User: The target is a resolvase-like protein from Kribbella.

Target sequence: MSTGRTSDIEEHGRSAIGDRPPVALGYVRRYPWMKEIEFEILQRRLADVASQHGRTLGTVHIEKQRTEPRAFAALLTELKDLPSPAVIVPSKTHLGRWDLPDSKYAELRQATGAEVIVADGFP

Starting minibinder: QEDFFEDFDDEDADELFDYMDYFPGAFRRIFKSLGMSDEEAERAARRLKRTRDRKFLRYLLRKYRKQ

In silico complex, binder last:
Amino acid sequence: MSTGRTSDIEEHGRSAIGDRPPVALGYVRRYPWMKEIEFEILQRRLADVASQHGRTLGTVHIEKQRTEPRAFAALLTELKDLPSPAVIVPSKTHLGRWDLPDSKYAELRQATGAEVIVADGFP
Amino acid sequence: QEDFFEDFDDEDADELFDYMDYFPGAFRRIFKSLGMSDEEAERAARRLKRTRDRKFLRYLLRKYRKQ
Repeated sequence: MSTGRTSDIEEHGRSAIGDRPPVALGYVRRYPWMKEIEFEILQRRLADVASQHGRTLGTVHIEKQRTEPRAFAALLTELKDLPSPAVIVPSKTHLGRWDLPDSKYAELRQATGAEVIVADGFP
Repeated sequence: QEDFFEDFDDEDADELFDYMDYFPGAFRRIFKSLGMSDEEAERAARRLKRTRDRKFLRYLLRKYRKQ
């Protein structure tokens, strides 16, 4: 138990690794029935989840289309530019059925290797 | 295309149910905006929260959609 100043060293300093946690991107579906305040609250929840995973929330890609999902394509492009890619979604269904090989989940993992973080509502 | 409810499939239903995990009052609001009374909207919202019945959800959205 002798980590130098053991009694004083309870947690150094993952914070010493630069002041910039790695970025996680968001991916959120937007429907016309969503209120703006609800959507803002949802995005703040994603930021809290990013922080819980040691990341800072970056761009939130907002999808309005199920077919030809332009925001998902942009998400993949941006993830490929990140050194430690991650994406946060409000629920698993944002990436389709994860067990299917043609799902957005499968495509995202194959194309980017990104960590997928699911917020799953409020604590 | 403005009428999301016209082509509301099972994936749309699941996403709406997941949204209710964040905002449980949204069902009542959506149903009232479609013309349901407060009491009808409340009953429908409670049933959907309990059952996640996609078919019932689609039925309600089609029945009350202005068309």

All structures here are computed, and each outcome is a forecast of how binding changes, not a measurement.

The first round makes E11P and E15R in the binder's first helix. What happens?

Expert: The pair is predicted to impair binding greatly. Binder Glu11 forms a salt bridge with target Arg66, and Glu15 with target Arg29 and Arg66. The replacements lose these, and although Arg15 hydrogen-bonds to the target's His94 and Arg29 backbone, the binder shifts. Removing acids beside arginines and putting proline in a helix could each be costly. The starting design remains the current lead.

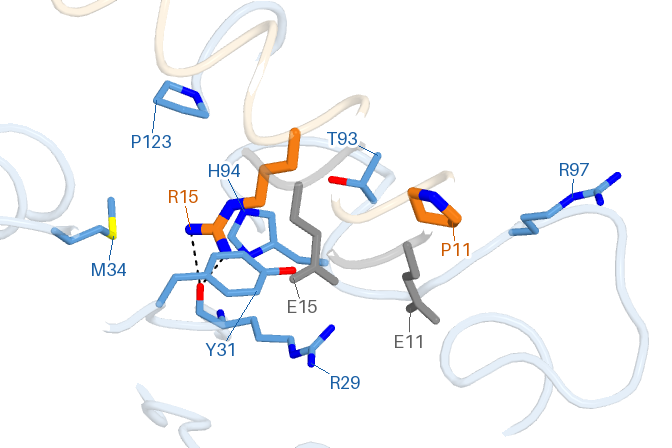
E11P and E15R near target Arg29, Tyr31 and His94, with old side chains gray, new ones orange and target residues blue. Throughout, dashed lines are the polar contacts of just the one model drawn; some don't hold up in repeat predictions, and the text doesn't count them.

User: What about F5Y, in the binder's opening loop, with E11F?

Expert: This design is far less likely to bind, by the model. Binder Phe5 rests against target Trp33, whereas Tyr5 finds no lasting contact. Phe11 only grazes target Tyr31 and Arg66 and cannot form a salt bridge. Either loss could be responsible.

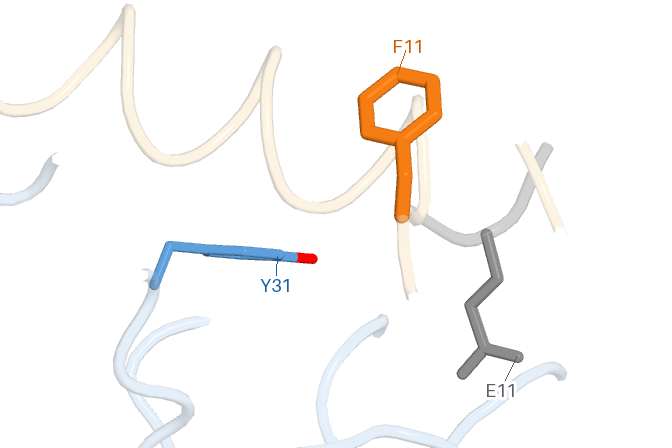
E11F near target Tyr31, with the old binder superimposed on the new pose.

User: And E11Y with L16V, both in the first helix?

Expert: The predicted effect is negative. Binder Tyr11 trades the Arg66 salt bridge for packing and backbone hydrogen bonds at target Thr93 and Gly96. Val16 touches target Trp33 as leucine does, but is smaller and less suited to a helix. The new contacts apparently fail to compensate.

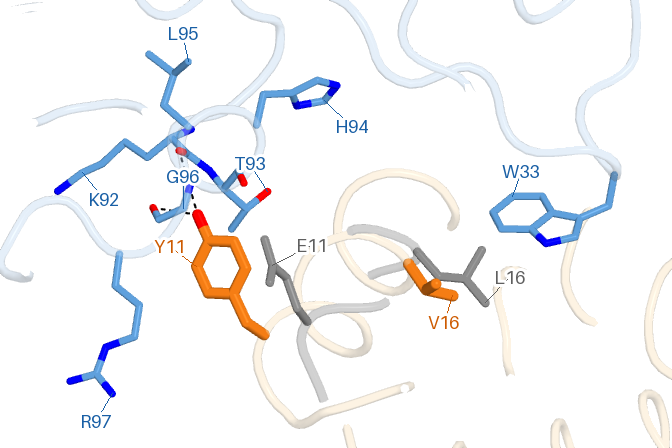
E11Y and L16V with target Trp33, Thr93 and Gly96.

User: How does Y19W, further along that helix, fare alone?

Expert: It is expected to hurt badly. Like Tyr19, the tryptophan lies against target Trp33, Met34 and Glu38 and hydrogen-bonds to Glu38, and it also reaches Leu42. However, binder Asp18 loses its hydrogen bonds to target Ser91 and Thr93, suggesting that the larger ring disturbs how the helix sits.

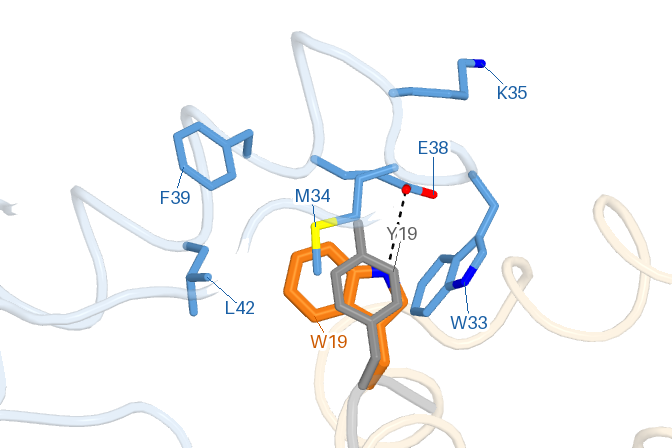
Y19W among target Trp33, Met34, Glu38 and Leu42.

User: What if L16W is paired with R29D, in the binder's second helix?

Expert: Predicted binding is about unchanged, so the current lead stays. Binder Trp16 keeps leucine's contact with target Trp33. Binder Arg29 hydrogen-bonds to the Trp33 backbone and pairs with target Glu38, but sits near the like-charged Lys35. Asp29 merely brushes that lysine. Relief of repulsion, or a new salt bridge from binder Asp14 to target Arg97, may offset the losses.

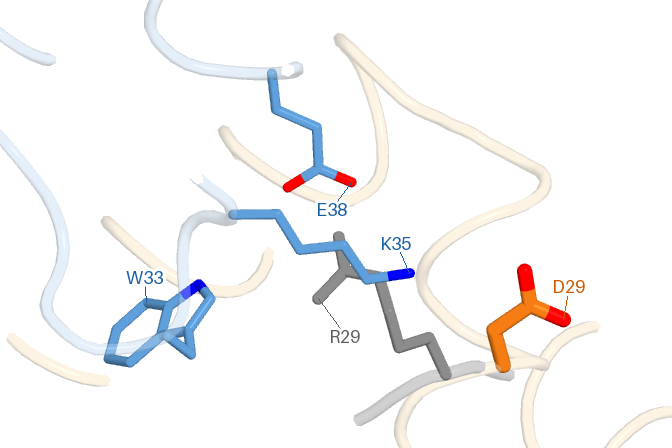
R29D beside target Trp33, Lys35 and Glu38.

User: Next come F4Y in the opening loop and Y22F in the first helix.

Expert: Together they are predicted to impair binding. Binder Tyr4 preserves the contact with target Pro32. Phe22 still nestles against target Leu42, Pro90 and Phe122, but loses tyrosine's hydrogen bonds to the backbone of Pro90, Asp120 and Gly121. The missing hydroxyl is a plausible cause, though Y22F is not isolated.

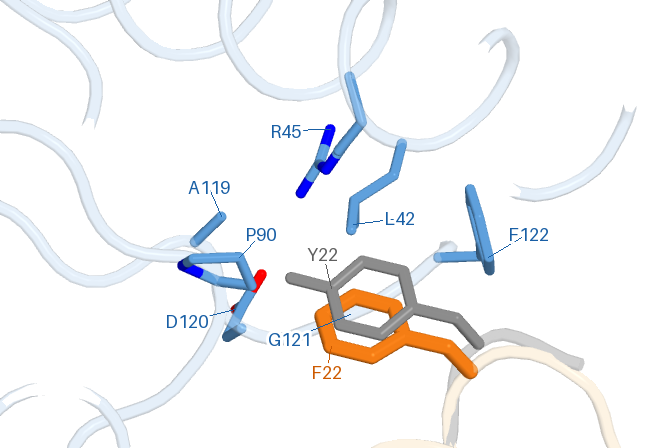
Y22F among target Leu42, Pro90, Asp120, Gly121 and Phe122.

User: What do D12E and E15L do in the first helix?

Expert: Their predicted effect is positive, and this design becomes the current lead. Binder Leu15 gives up glutamate's polar bonds to settle among target Arg29, Tyr31, Trp33, Thr93 and His94, whose rings probably suit a hydrophobic side chain. Binder Glu12 keeps aspartate's salt bridge to target Arg66 and leans on Tyr31. It loses the bridge to target Arg29, which binder Glu11 takes over.

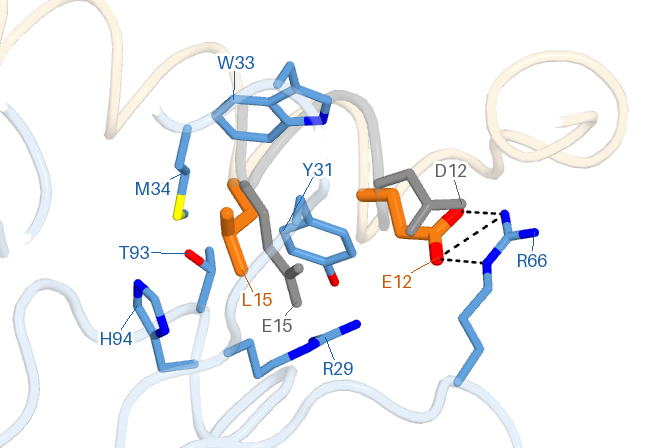
D12E and E15L with target Arg29, Tyr31, Trp33, Arg66 and His94.

User: From there, what about D7S in the opening loop and I30M in the second helix?

Expert: They are expected to hurt. Binder Asp7 makes a backbone hydrogen bond to target Arg66, while Ser7 has no stable contact. Met30 touches target Trp33 as isoleucine does, but binder Leu15 and Tyr19 lose that ring. This rearrangement may matter more than the lost hydrogen bond.

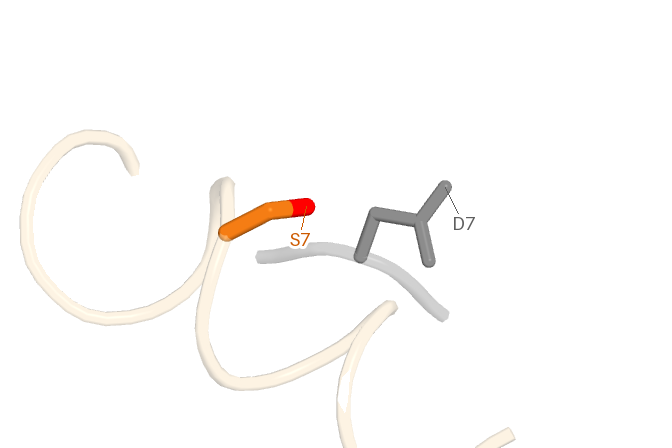
D7S, with the old binder superimposed on the new pose and no target residue close enough to draw.

User: And F4Q with D18P, in the opening loop and first helix?

Expert: The model makes this design much less likely to bind. Binder Phe4 lies against target Tyr31 and Trp33 in the current lead, and the polar Gln4 lets go of them. Pro18 still touches target Ser91 but loses aspartate's hydrogen bonds to Ser91 and Thr93, and it may also distort the helix.

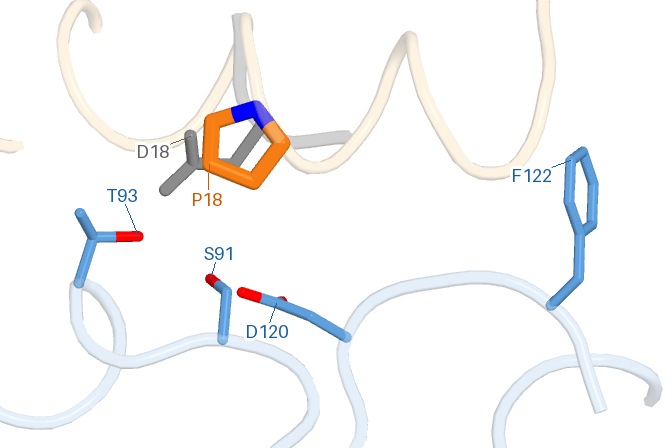
D18P near target Ser91 and Thr93.

User: How do F4L and L16I compare with the current lead?

Expert: They are predicted to impair binding. Binder Leu4 touches target Pro32 and Trp33 instead of Tyr31 and Trp33, Ile16 stays on Trp33, and binder Asp7 loses its bond to target Arg66. Both swaps remain hydrophobic, so shape may be the issue, but the contacts offer no clear explanation.

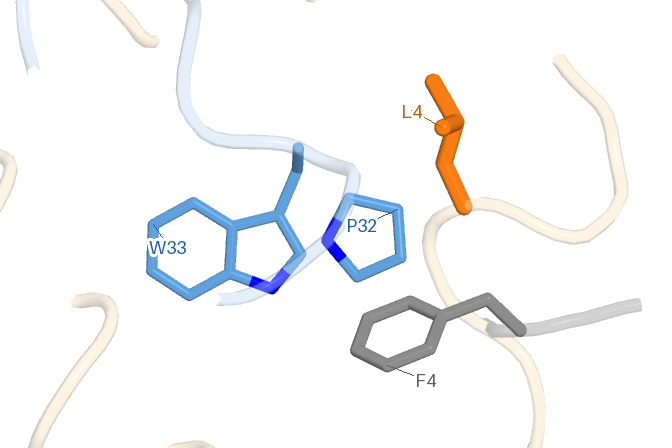
F4L beside target Pro32 and Trp33, with the old binder superimposed on the new pose.

User: What does D7G do by itself?

Expert: It is expected to help, and joins the current lead. Binder Gly7 only skims target Arg66, so aspartate's backbone hydrogen bond appears dispensable. Binder Phe4 regains contact with target Pro32, perhaps because glycine lets the loop bend more freely.

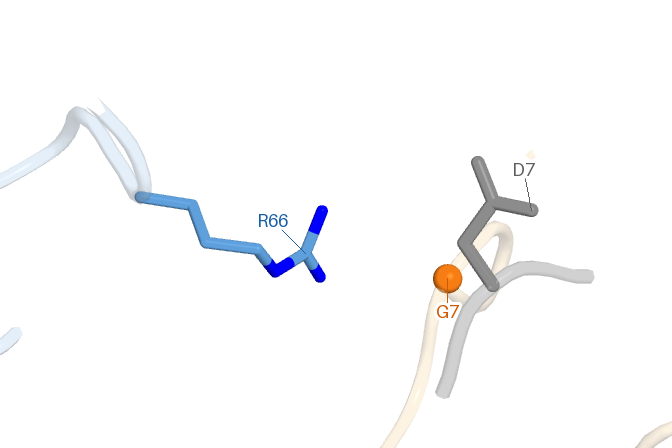
D7G near target Arg66.

User: Suppose L15E restores the original glutamate.

Expert: The predicted effect is negative. Binder Glu15 forms a salt bridge with target Arg29 and a hydrogen bond with Tyr31, but lacks leucine's packing against Trp33, Thr93 and His94. Binder Glu11 also loses its own bridge to that arginine. This single mutation suggests that filling the site is worth more than placing a charge there.

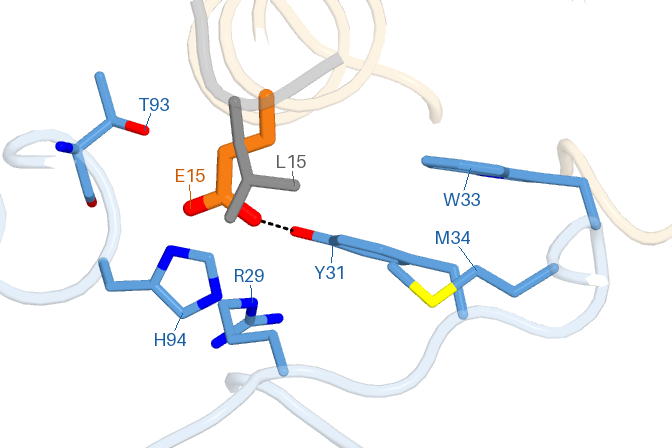
L15E among target Arg29, Tyr31, Trp33, Thr93 and His94.

User: What about E11R with I30M?

Expert: Binding becomes less likely, by the model. Binder Glu11 pairs with target Arg29, whereas Arg11 cannot and makes only glancing contact with target Thr93, Gly96 and Arg97. A positive charge probably suits this basic patch poorly. Met30 keeps its contact with target Trp33, but binder Leu15 and Tyr19 again lose theirs.

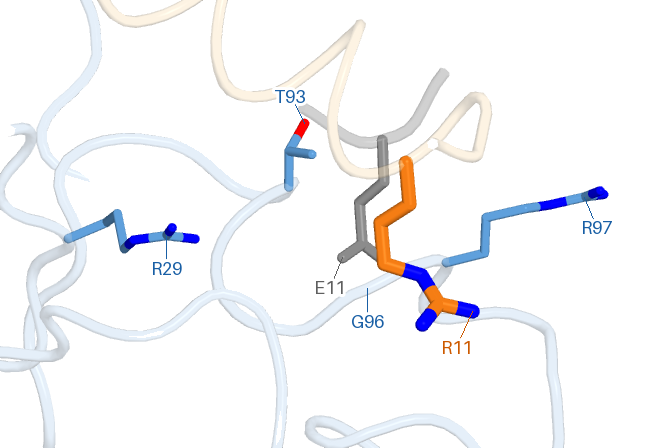
E11R near target Arg29, Thr93, Gly96 and Arg97.

User: And F4Y with I30M?

Expert: These are expected to hurt considerably. Binder Tyr4 leaves target Pro32, where phenylalanine sits, and hardly reaches Tyr31 and Arg66. Met30 stays on target Trp33 while binder Leu15 loses it. That loss accompanies I30M each time, which casts suspicion on methionine without isolating its effect.

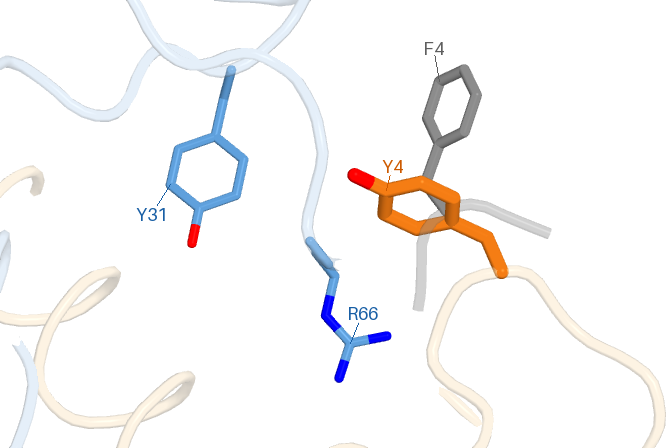
F4Y near target Tyr31 and Arg66, with the old binder superimposed on the new pose.

User: What happens with Y19K and R29M on the binder?

Expert: The predicted effect is strongly negative, and the binder cannot be placed reliably, so its new contacts are unknown. The mutations remove the tyrosine ring from target Trp33, Met34 and Leu42, along with both residues' polar bonds to target Glu38. Their separate costs cannot be told apart.

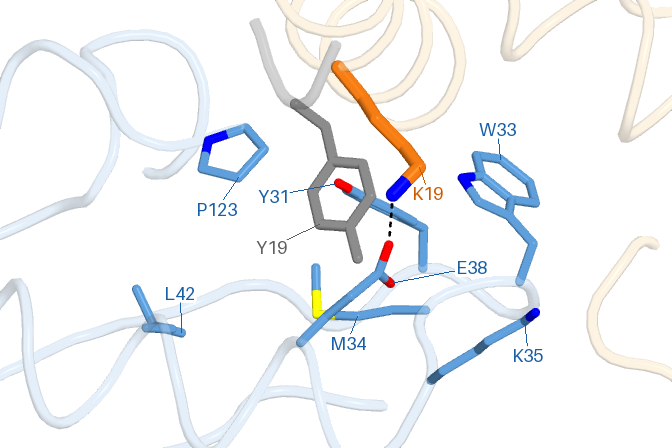
Y19K with target Trp33, Met34, Glu38 and Leu42.

User: How about R29W alone on the binder?

Expert: It is predicted to impair binding severely. Trp29 lies against target Trp33 and Lys35 but loses arginine's backbone hydrogen bond and its salt bridge to target Glu38. Aspartate lost those too and was tolerated alongside L16W, so bulk may be the problem. Binder Leu15 also slips off Trp33.

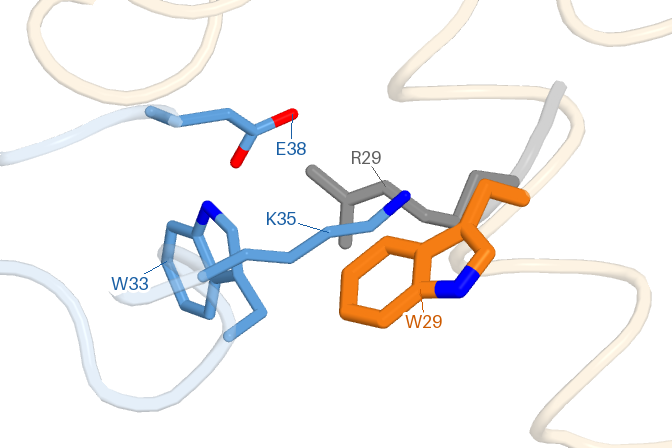
R29W beside target Trp33, Lys35 and Glu38.

User: What about D14E in the first helix and L61I in the fourth?

Expert: This design is more likely to bind, by the model, and takes over as the current lead. Binder Asp14 scarcely reaches target Thr93, while the longer Glu14 rests against it. Neither leucine nor isoleucine at binder position 61 has lasting target contact. Glutamate's reach and helix preference may help, but an indirect effect of Ile61 cannot be excluded.

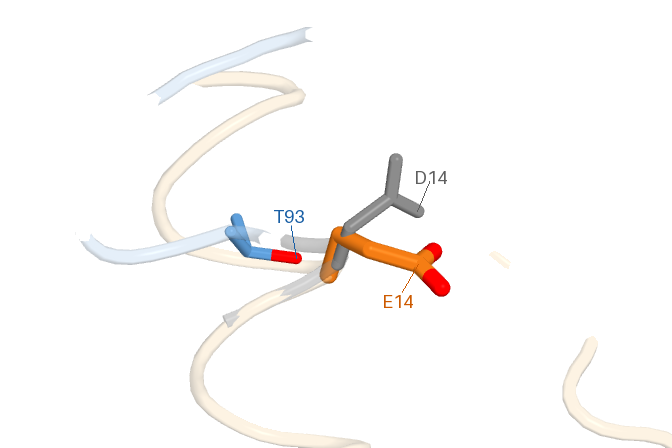
D14E beside target Thr93.

User: And Y19N?

Expert: It is expected to hurt a great deal. Binder Asn19 hydrogen-bonds to target Ser91 and His94, abandoning tyrosine's contacts with Trp33, Met34 and Glu38, and binder Asp18 loses Ser91. With tryptophan also faring poorly, this site seems to need tyrosine's particular size and shape.

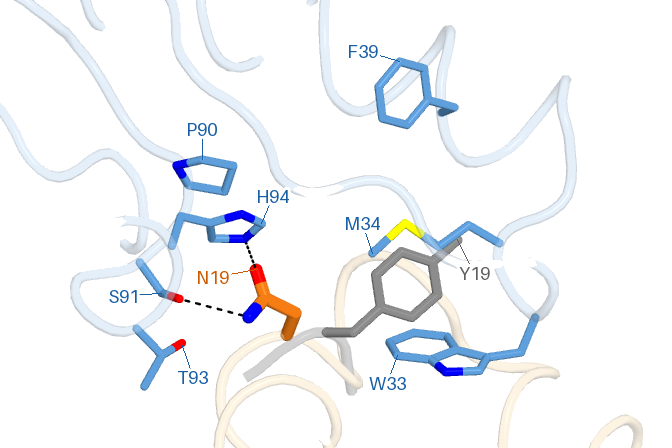
Y19N near target Trp33, Met34, Ser91 and His94.

User: Which design is best overall, and what does this target want?

Expert: The best carries D7G, D12E, D14E, E15L and L61I. It is predicted to bind far better than the start, with a confidently modelled interface.

Final sequence: QEDFFEGFDDEEAELLFDYMDYFPGAFRRIFKSLGMSDEEAERAARRLKRTRDRKFLRYLIRKYRKQ

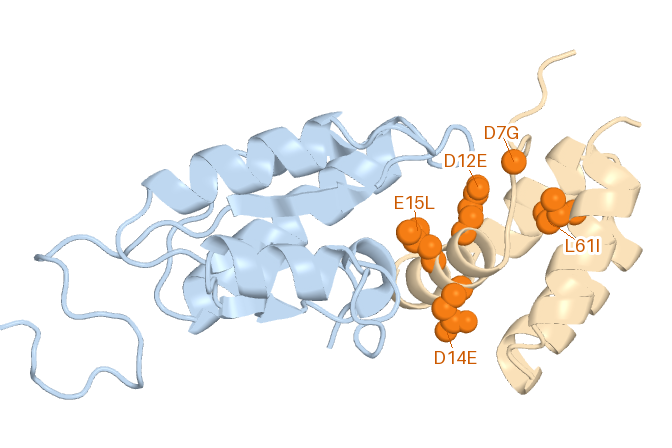
The final complex, with the target pale blue, the binder pale orange and side chains that differ from the start as orange spheres.

The predictions favor a hydrophobic centre around target Tyr31 and Trp33, with leucine at binder position 15 and tyrosine at 19, whose hydroxyl can bond to target Glu38. Binder Phe4, Phe5, Leu16 and Ile30 surround this on target Pro32 and Trp33, and glycine at 7 suits the loop. Binder Tyr22 fills the site by target Leu42 and Phe122 while bonding to nearby backbone, and Phe23 covers target Glu38 and Ile41.

At the edges, they favor acids: binder Glu11 and Glu12 facing target Arg29 and Arg66, and Glu14 and Asp18 by target Thr93 and Ser91. Binder Arg29 is best retained, although aspartate is tolerated in one pairing.

The clearest things to avoid are glutamate at binder position 15, tryptophan or asparagine at 19, and tryptophan at 29. Prolines in the first helix, losing the acid at 11 or the hydroxyl at 22, replacing Phe4, and methionine at 30 also look unfavorable in the predictions, though only in combination with other mutations.